A tryptophan, the bulkiest of the amino acids, sits in a loop on this target, a protein phosphatase from Thermoprotei. A nearby helix adds a leucine, a valine and a pair of lysines to the site. Facing them is a 64-residue minibinder.

The target sequence: MVISWVVRNKVAASGKPSSFGDIKLWKAEGIGSVVVLNEDHELKHLGGLQGYLEVLRDLGFEVLSTPIRDFWIPTLEQALETVKWIESRVKAGDKVLIHCNAGLGRTGVISACYLVYTQGMSWREAVAKVREARPGSLENLVQEKFVEKFEKYVKKRGGP

The starting binder: GYTQEEVYRQARQNFRDLFARIAANGGEPTAEQREDYEFLRSLFLDHIPEDELDRLIAEARAAQ

A model of the two together, with the target as the first chain:
Amino acid sequence: MVISWVVRNKVAASGKPSSFGDIKLWKAEGIGSVVVLNEDHELKHLGGLQGYLEVLRDLGFEVLSTPIRDFWIPTLEQALETVKWIESRVKAGDKVLIHCNAGLGRTGVISACYLVYTQGMSWREAVAKVREARPGSLENLVQEKFVEKFEKYVKKRGGP
Amino acid sequence: GYTQEEVYRQARQNFRDLFARIAANGGEPTAEQREDYEFLRSLFLDHIPEDELDRLIAEARAAQ
Repeated sequence: MVISWVVRNKVAASGKPSSFGDIKLWKAEGIGSVVVLNEDHELKHLGGLQGYLEVLRDLGFEVLSTPIRDFWIPTLEQALETVKWIESRVKAGDKVLIHCNAGLGRTGVISACYLVYTQGMSWREAVAKVREARPGSLENLVQEKFVEKFEKYVKKRGGP
Repeated sequence: GYTQEEVYRQARQNFRDLFARIAANGGEPTAEQREDYEFLRSLFLDHIPEDELDRLIAEARAAQ
């Protein structure tokens, strides 16, 4: 399992665990909060979505489950709620891991949206930074366009 | 950026996937699926001439 730090020692990206043993790496890095972007069918090897979430919570993780269809995008409201949750965990002193299947597409979208929202990056800057941290992040034009749409959405609402 | 070949490939795949999902739920698009269609069409109009995109969409719809 490869963990990539989108924001050093605060926000990380990875693929889904191959087994519960991989989760030891999260603990070793001091990660205490997890965003799960997977749908149920992607997690059968870990007991399905609900079984997986129960194990994470039993291990002491704060968990947000907010499924996004593979190769697709969240809603604008879903993305905003997710990045606000990540921000709240970071502000509480926790480290947050975001994962989907490979940790590239859907995870890249949420990671880029986080940078747009919390650091005021343009969508282009955010996408570039996520790709620098984890090469191959954001897997298609739809996902790139979503980050642009999200930038407009949050800047319109919270503008300078 | 993406090559034109990659752009056309992505457009075909996205519209095929959308129409397959519409067919799977009875052939009537949901409000969300209609929004997805408009989002996809607007996106790919930035990259593909309108007449070519309309033909691509028609081909994807017919593949159902």

Every structure here is computed, as is every verdict on whether binding rises, falls or holds steady; nothing is measured. Residues numbered 69 and up, including that tryptophan, W72, belong to the target, and lower numbers belong to the binder. Each candidate adds mutations to the baseline, the best design so far, and is compared with it.

E32, in the binder's second helix, has no steady contact with the target. Is an E32R candidate predicted to bind more weakly or more strongly? More strongly, the prediction says, and it becomes the baseline. R32 hydrogen bonds to the backbone of I73 and rests against T75, while D36 gains a hydrogen bond to W72, although D46 loses its salt bridge with K145. Arginine probably helps because it is long and can donate hydrogen bonds to backbone carbonyls, which glutamate cannot.

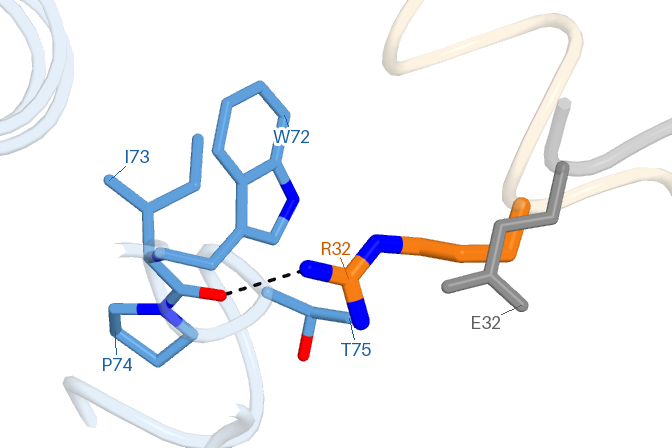
E32R beside target residues I73, P74 and T75, with the old side chain in gray, the new one in orange and the target's residues in blue. Dashes in these pictures mark polar contacts in a single prediction; the text follows the consensus of the predictions, so the two can differ.

In the first helix, Q10 touches N140 and L141 and hydrogen bonds to the L141 backbone, while N14 only grazes W72 and V142. Do Q10A and N14I improve computed affinity? No, predicted affinity drops sharply. I14 settles against W72 and V142, but A10 loses hold of the target. The missing glutamine hydrogen bond is a plausible cause, though the two mutations can't be separated.

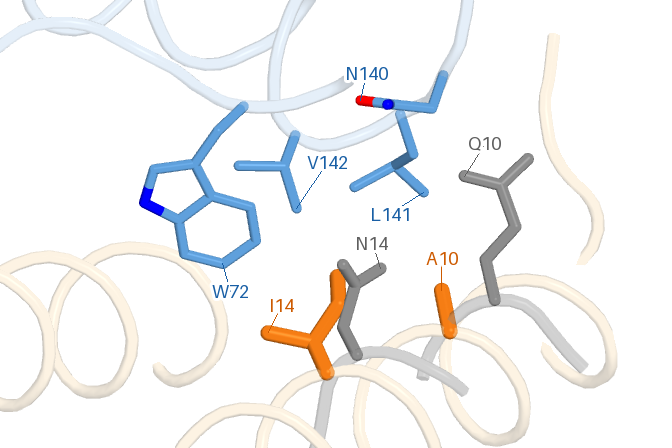
Q10A and N14I with the target's W72, N140, L141 and V142.

Along the same helix, Q13 has no steady partner, N14 brushes W72 and V142, and R21 lies against the like-charged R69. Is a candidate with Q13F, N14F and R21M predicted to bind worse than the baseline? No, it is expected to bind better, and all three mutations are carried forward. F13 meets F71, F14 nestles among F71, W72, N140 and V142, and M21 touches R69 and W72. D17 and L18 also engage W72. Covering the aromatic loop and removing a repulsion both make sense, but no single mutation can claim the gain.

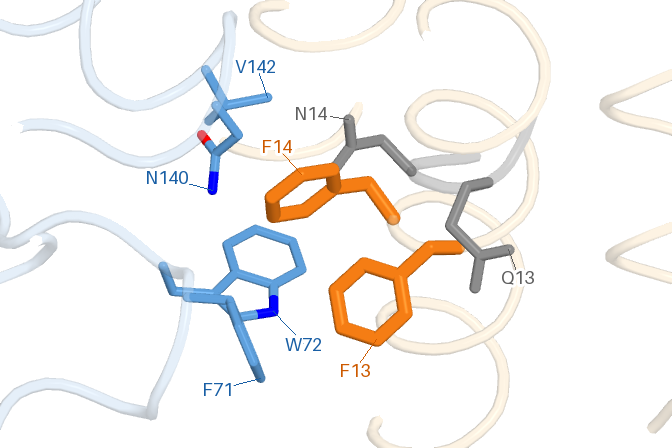
N14F and Q13F near the target's F71, W72, N140 and V142.

Q10 holds the L141 backbone, R32 holds the I73 backbone, and L40, in the second helix, leans on W72 and V142. Do Q10R, R32M and L40E together help or harm? They harm predicted binding badly, and the model cannot place this candidate reliably. There are no new contacts to read, but disturbing both backbone anchors while putting a charge against a greasy surface could explain it.

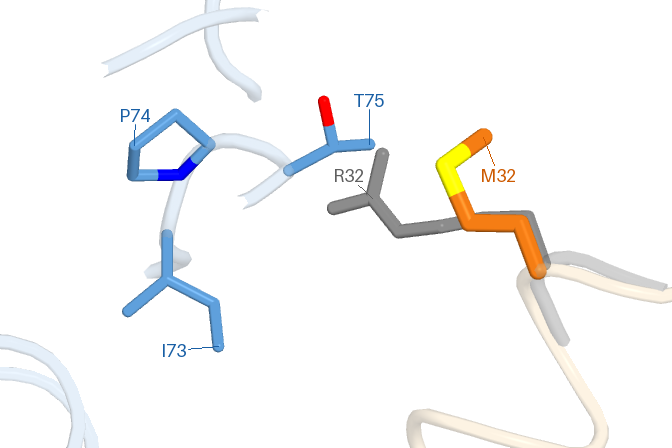
R32M, laid onto the baseline's pose, beside the target's I73, P74 and T75.

L18, in the first helix, touches W72, and F39, in the second, sits among I73, V142, K145, F146 and K149. Would you expect L18Y and F39Y to loosen the binder's hold? Yes, the modelled hold is much looser. Y39 hydrogen bonds to the backbone of V142 and F146, but Y18 has no steady contact, and D17 loses its bond to W72. The new hydrogen bonds apparently don't make up for a poorer fit around the aromatic loop.

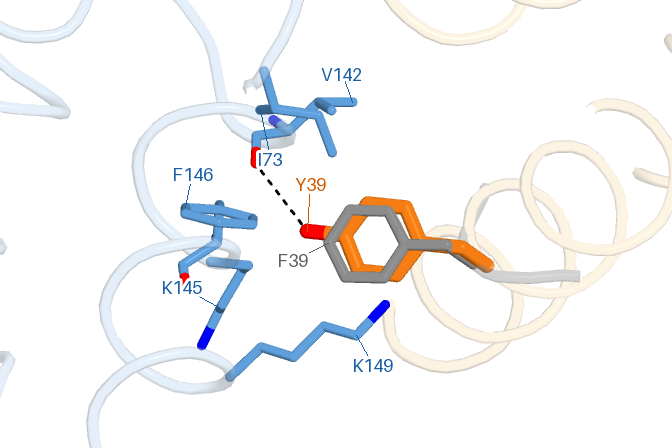
F39Y among the target's I73, V142, K145, F146 and K149.

V7, in the first helix, touches L141. F14 spans F71, W72, N140 and V142, and L43, in the second helix, meets L141, V142 and K145. How do V7K, F14L and L43P alter recognition of the target? Predicted recognition gets far worse. K7 and L14 keep the same partners, but P43 loses L141, and R32 lets go of I73 and T75. Proline disrupts helices, making it a suspect, though not an isolated one.

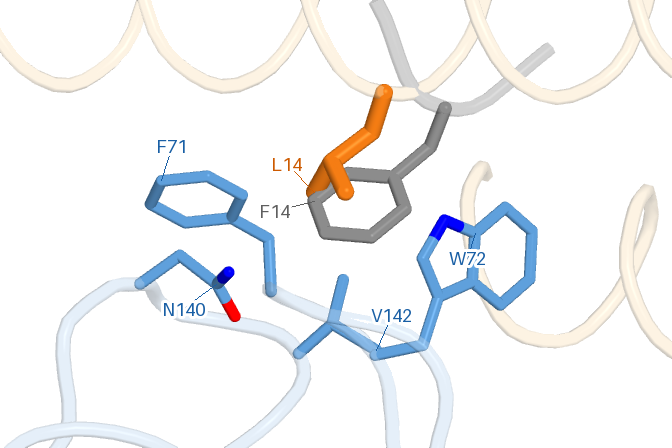
F14L with the target's F71, W72, N140 and V142.

L18 rests on W72, and L43 on L141, V142 and K145. Would a candidate with L18Y and L43F be expected to bind more weakly or more strongly? Much more weakly, by prediction. Both rings keep the leucines' partners, yet Y2 loses N140 and F14 loses F71. The larger side chains may nudge the binder out of position.

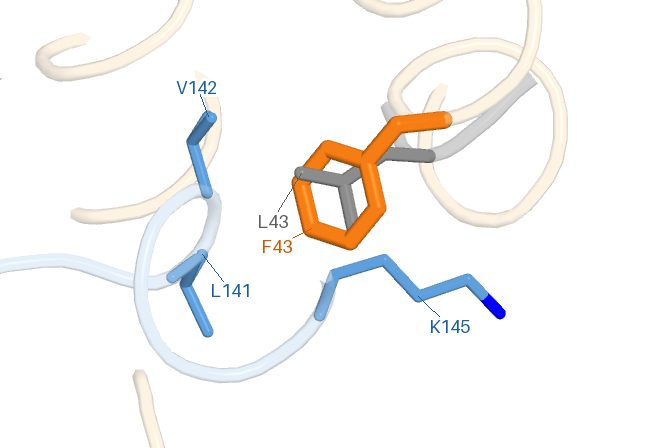
L43F against the target's L141, V142 and K145.

Y8 sits in the first helix with no steady target contact. Does Y8E improve predicted affinity? No, computed affinity falls. E8 makes no contact either, and Y2 loses its hydrogen bond to the N140 backbone. The contacts don't really explain this result; perhaps the tyrosine supports the binder's own fold.

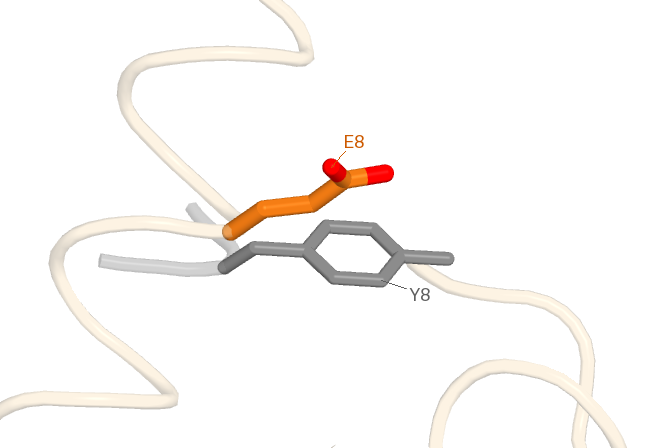
Y8E, with no target residue close enough to be drawn.

Q10 and R32 bond to the target's backbone, and M21 touches R69 and W72. Is a candidate with Q10K, M21W and R32F expected to bind worse than the baseline? Yes, far worse by prediction, with no trustworthy bound arrangement. Phenylalanine cannot replace arginine's hydrogen bond, lysine lacks glutamine's amide, and tryptophan needs much more room than methionine. Any of these could contribute.

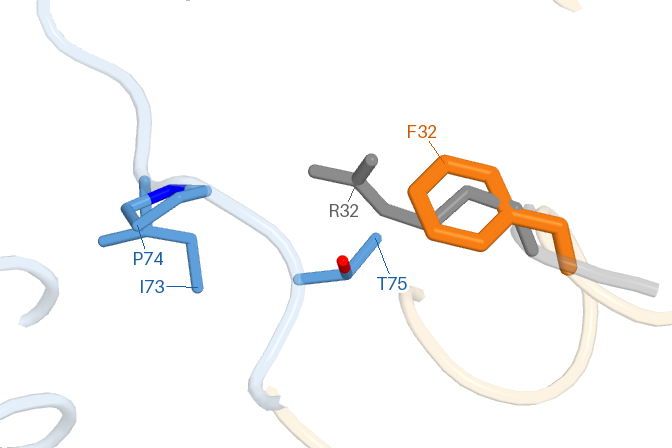
R32F, laid onto the baseline's pose, near the target's I73, P74 and T75.

F44, in the second helix, touches V142. Does F44Y, which adds just a hydroxyl, help or harm? It does great harm to predicted binding. Y44 contacts L141 instead, F14 loses F71, and both D17 and L18 lose W72. The hydroxyl seems hard to accommodate, shifting how the first helix meets the aromatic loop.

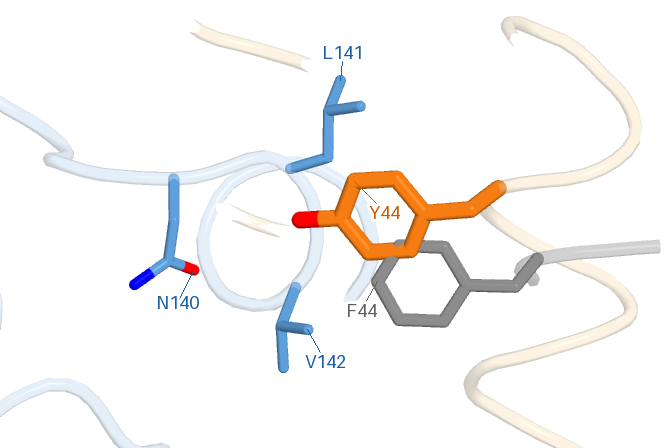
F44Y beside the target's N140, L141 and V142.

L18 lies against W72. Would you expect L18H to loosen the hold? Yes, in the model it loosens. H18 has no steady contact, F13 and F14 both lose F71, and D17's bond to W72 disappears. Together with the tyrosine candidates, this suggests that leucine suits the spot better than a ring with a polar group.

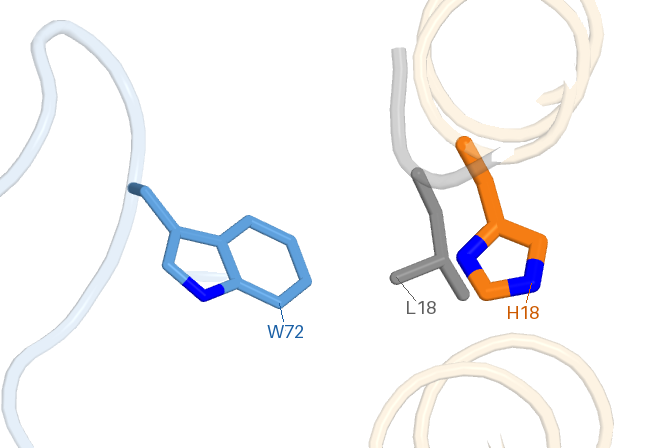
L18H next to the target's W72.

T3, in the binder's opening loop, has no steady contact, while D36, in the second helix, lies against W72. How do T3S and D36L alter recognition? Predicted recognition improves, and both join the baseline. S3 still has no steady partner, but L36 touches I73 as well as W72, and R32 adds a hydrogen bond to the P74 backbone. Replacing a charge with a hydrocarbon beside these nonpolar residues is the likelier explanation, though D36L is never tried alone.

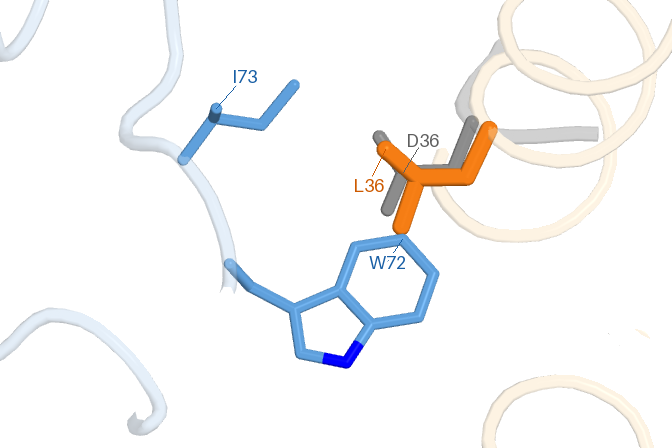
D36L with the target's W72 and I73.

Y2, in the opening loop, touches N140 and L141 and bonds to the N140 backbone. F14 sits among F71, W72, N140 and V142. Is Y2G with F14N predicted to bind more weakly or more strongly? Far more weakly, the model suggests, and it finds no convincing way to seat the binder. Removing both rings presumably gives up too much contact surface.

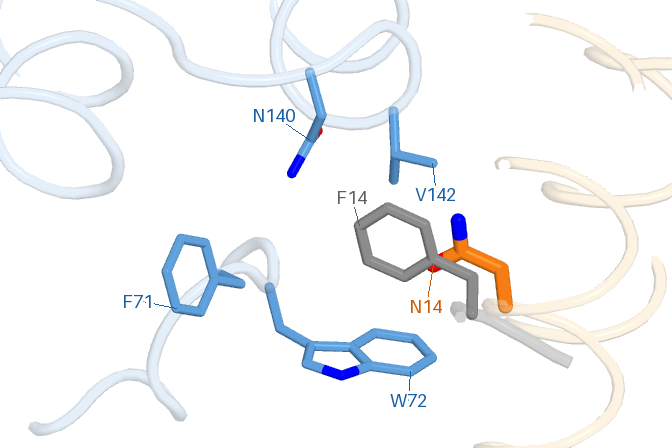
F14N with the target's F71, W72, N140 and V142.

Starting again from Y2 at N140 and L141, and F14 between the aromatic loop and V142, do Y2L and F14W improve modelled affinity? No, predicted affinity drops steeply. L2 keeps only L141. W14 adds I73 to the phenylalanine's partners, but L36 loses I73, L40 loses W72 and H47 loses L141. The bigger ring may crowd out the second helix, and losing tyrosine's hydrogen bond may add to the cost.

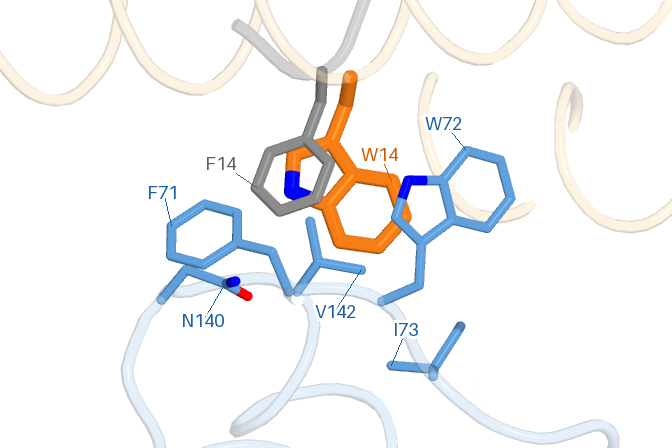
F14W among the target's F71, W72, I73, N140 and V142.

F13 touches F71, and F39 lies between I73 and the target helix that carries K145 and K149. Is a candidate with F13M and F39E predicted to bind worse than the baseline? Yes, it is expected to bind much worse. M13 keeps F71, and E39 forms a salt bridge with K149, but the ring's packing is gone and R32 loses its bond to I73. An ion pair seems a poor trade for that much nonpolar contact.

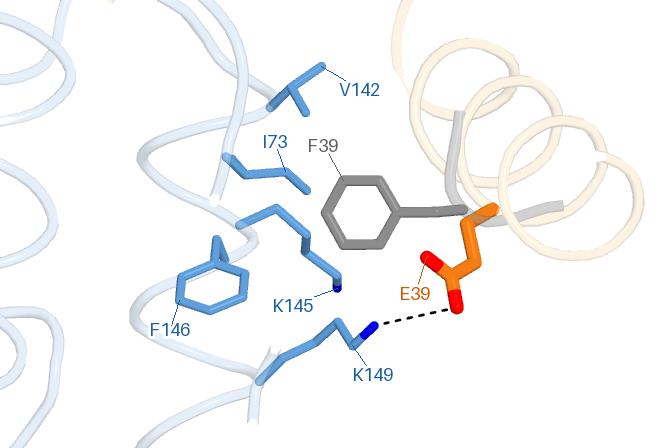
F39E near the target's I73, V142, K145, F146 and K149.

F14 bridges F71, W72, N140 and V142. D17 forms a salt bridge with R69 and a hydrogen bond to W72, and I48, in a binder loop, has no steady contact. Do F14P, D17E and I48F help or harm? The predicted harm is large. P14 and E17 touch only W72, with the salt bridge and hydrogen bond gone, and F48 finds no partner. A proline within the first helix may distort it, on top of those losses.

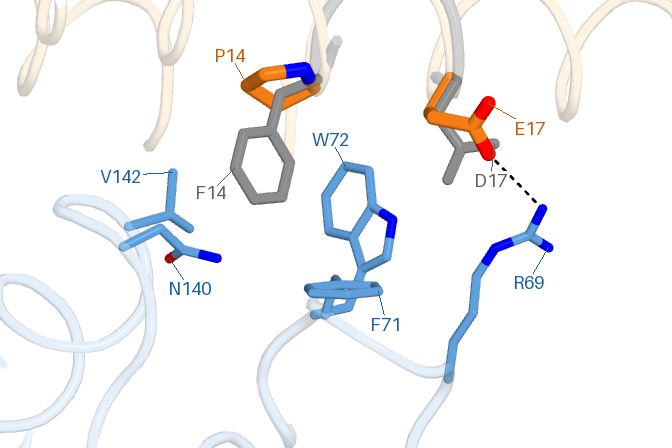
F14P and D17E with the target's R69, F71, W72, N140 and V142.

H47, at the end of the second helix, rests on L141. Would you expect H47L to loosen the hold? No, the modelled hold is about the same, and the baseline keeps its histidine. L47 touches L141 too, so either side chain seems adequate. Y2 loses its bond to N140 here as well, which suggests that this bond alone isn't decisive.

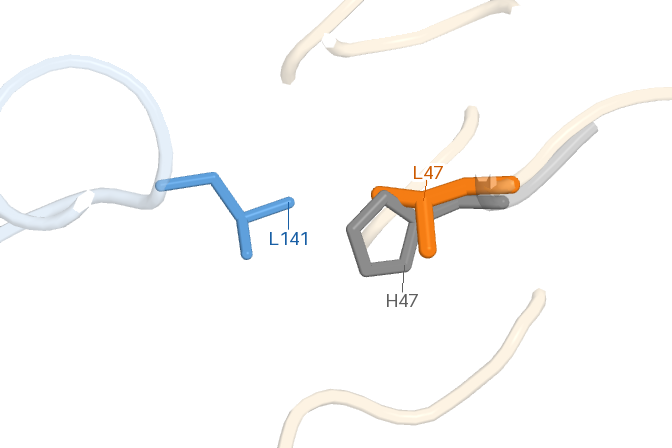
H47L beside the target's L141.

Q10 touches N140 and hydrogen bonds to the L141 backbone. How does Q10T alter recognition? Predicted recognition worsens. T10 only skims N140 and V142, and both V7 and H47 lose L141. Threonine can form hydrogen bonds, but it is probably too short to make this one.

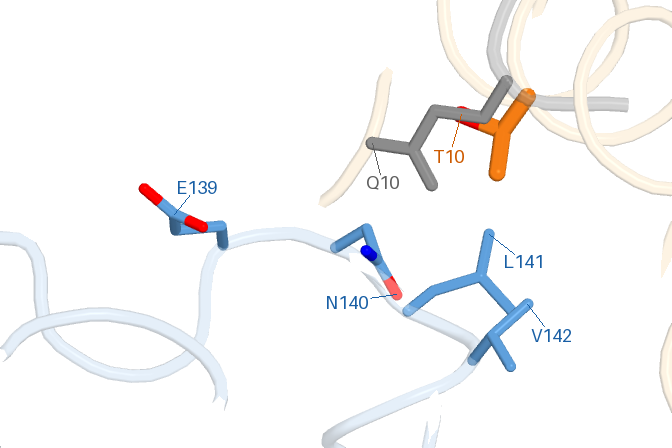
Q10T near the target's E139, N140, L141 and V142.

With Q10 again bonded to the L141 backbone, would Q10D be expected to bind more weakly or more strongly? More weakly, according to the prediction. D10 makes only glancing contact with N140 and L141, and V7 loses L141. Aspartate is shorter and has no hydrogen to donate. Since the candidates with alanine, arginine and lysine here also lose ground, albeit alongside other mutations, the position seems to need both glutamine's reach and its neutral amide.

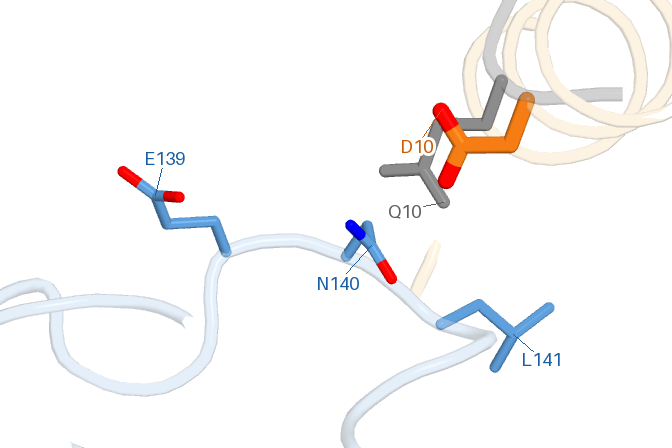
Q10D near the target's E139, N140 and L141.

The best design overall carries T3S, Q13F, N14F, R21M, E32R and D36L. It is predicted to bind far better than the starting binder, and its interface is modelled with confidence.

Its sequence: GYSQEEVYRQARFFFRDLFAMIAANGGEPTARQRELYEFLRSLFLDHIPEDELDRLIAEARAAQ

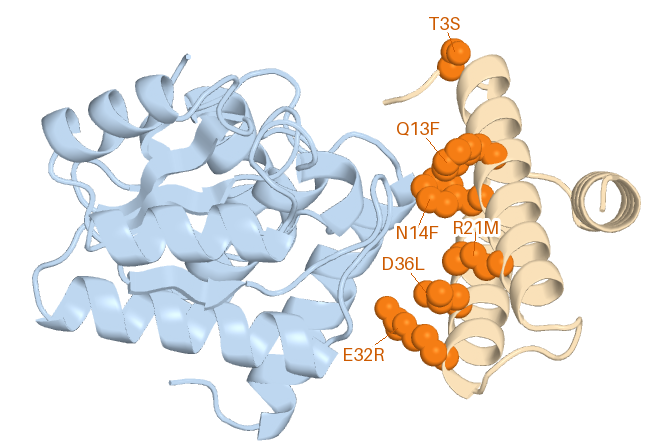
The final complex, with the target in pale blue, the binder in pale orange and the side chains that differ from the start as orange spheres.

For this target, the predictions favor a close-fitting nonpolar cover over F71, W72 and I73, supplied by phenylalanines at binder positions 13 and 14, leucines at 18, 36 and 40, and methionine at 21. Against the target helix that runs through L141, V142 and K145, they favor phenylalanines at 39 and 44 and leucine at 43. Y2 and V7 also cover L141, as does either histidine or leucine at 47.

The favored polar contacts are specific: arginine at 32 for the backbone of I73 and P74, glutamine at 10 for the backbone of L141, and aspartate at 17 for R69 and W72. The clearest single-mutation evidence supports R32, Q10, L18 and F44, along with Y8, despite its lack of target contact. The other preferences rest on modelled contacts and grouped mutations.

The predictions argue against shortening the side chain at 10, putting polar rings at 18 or 44, and placing acids at 39 or 40. Prolines within the helices and bulkier replacements at 14 or 43 also appear only in candidates that fare much worse. A new hydrogen bond or salt bridge is not expected to pay off if the surrounding packing suffers.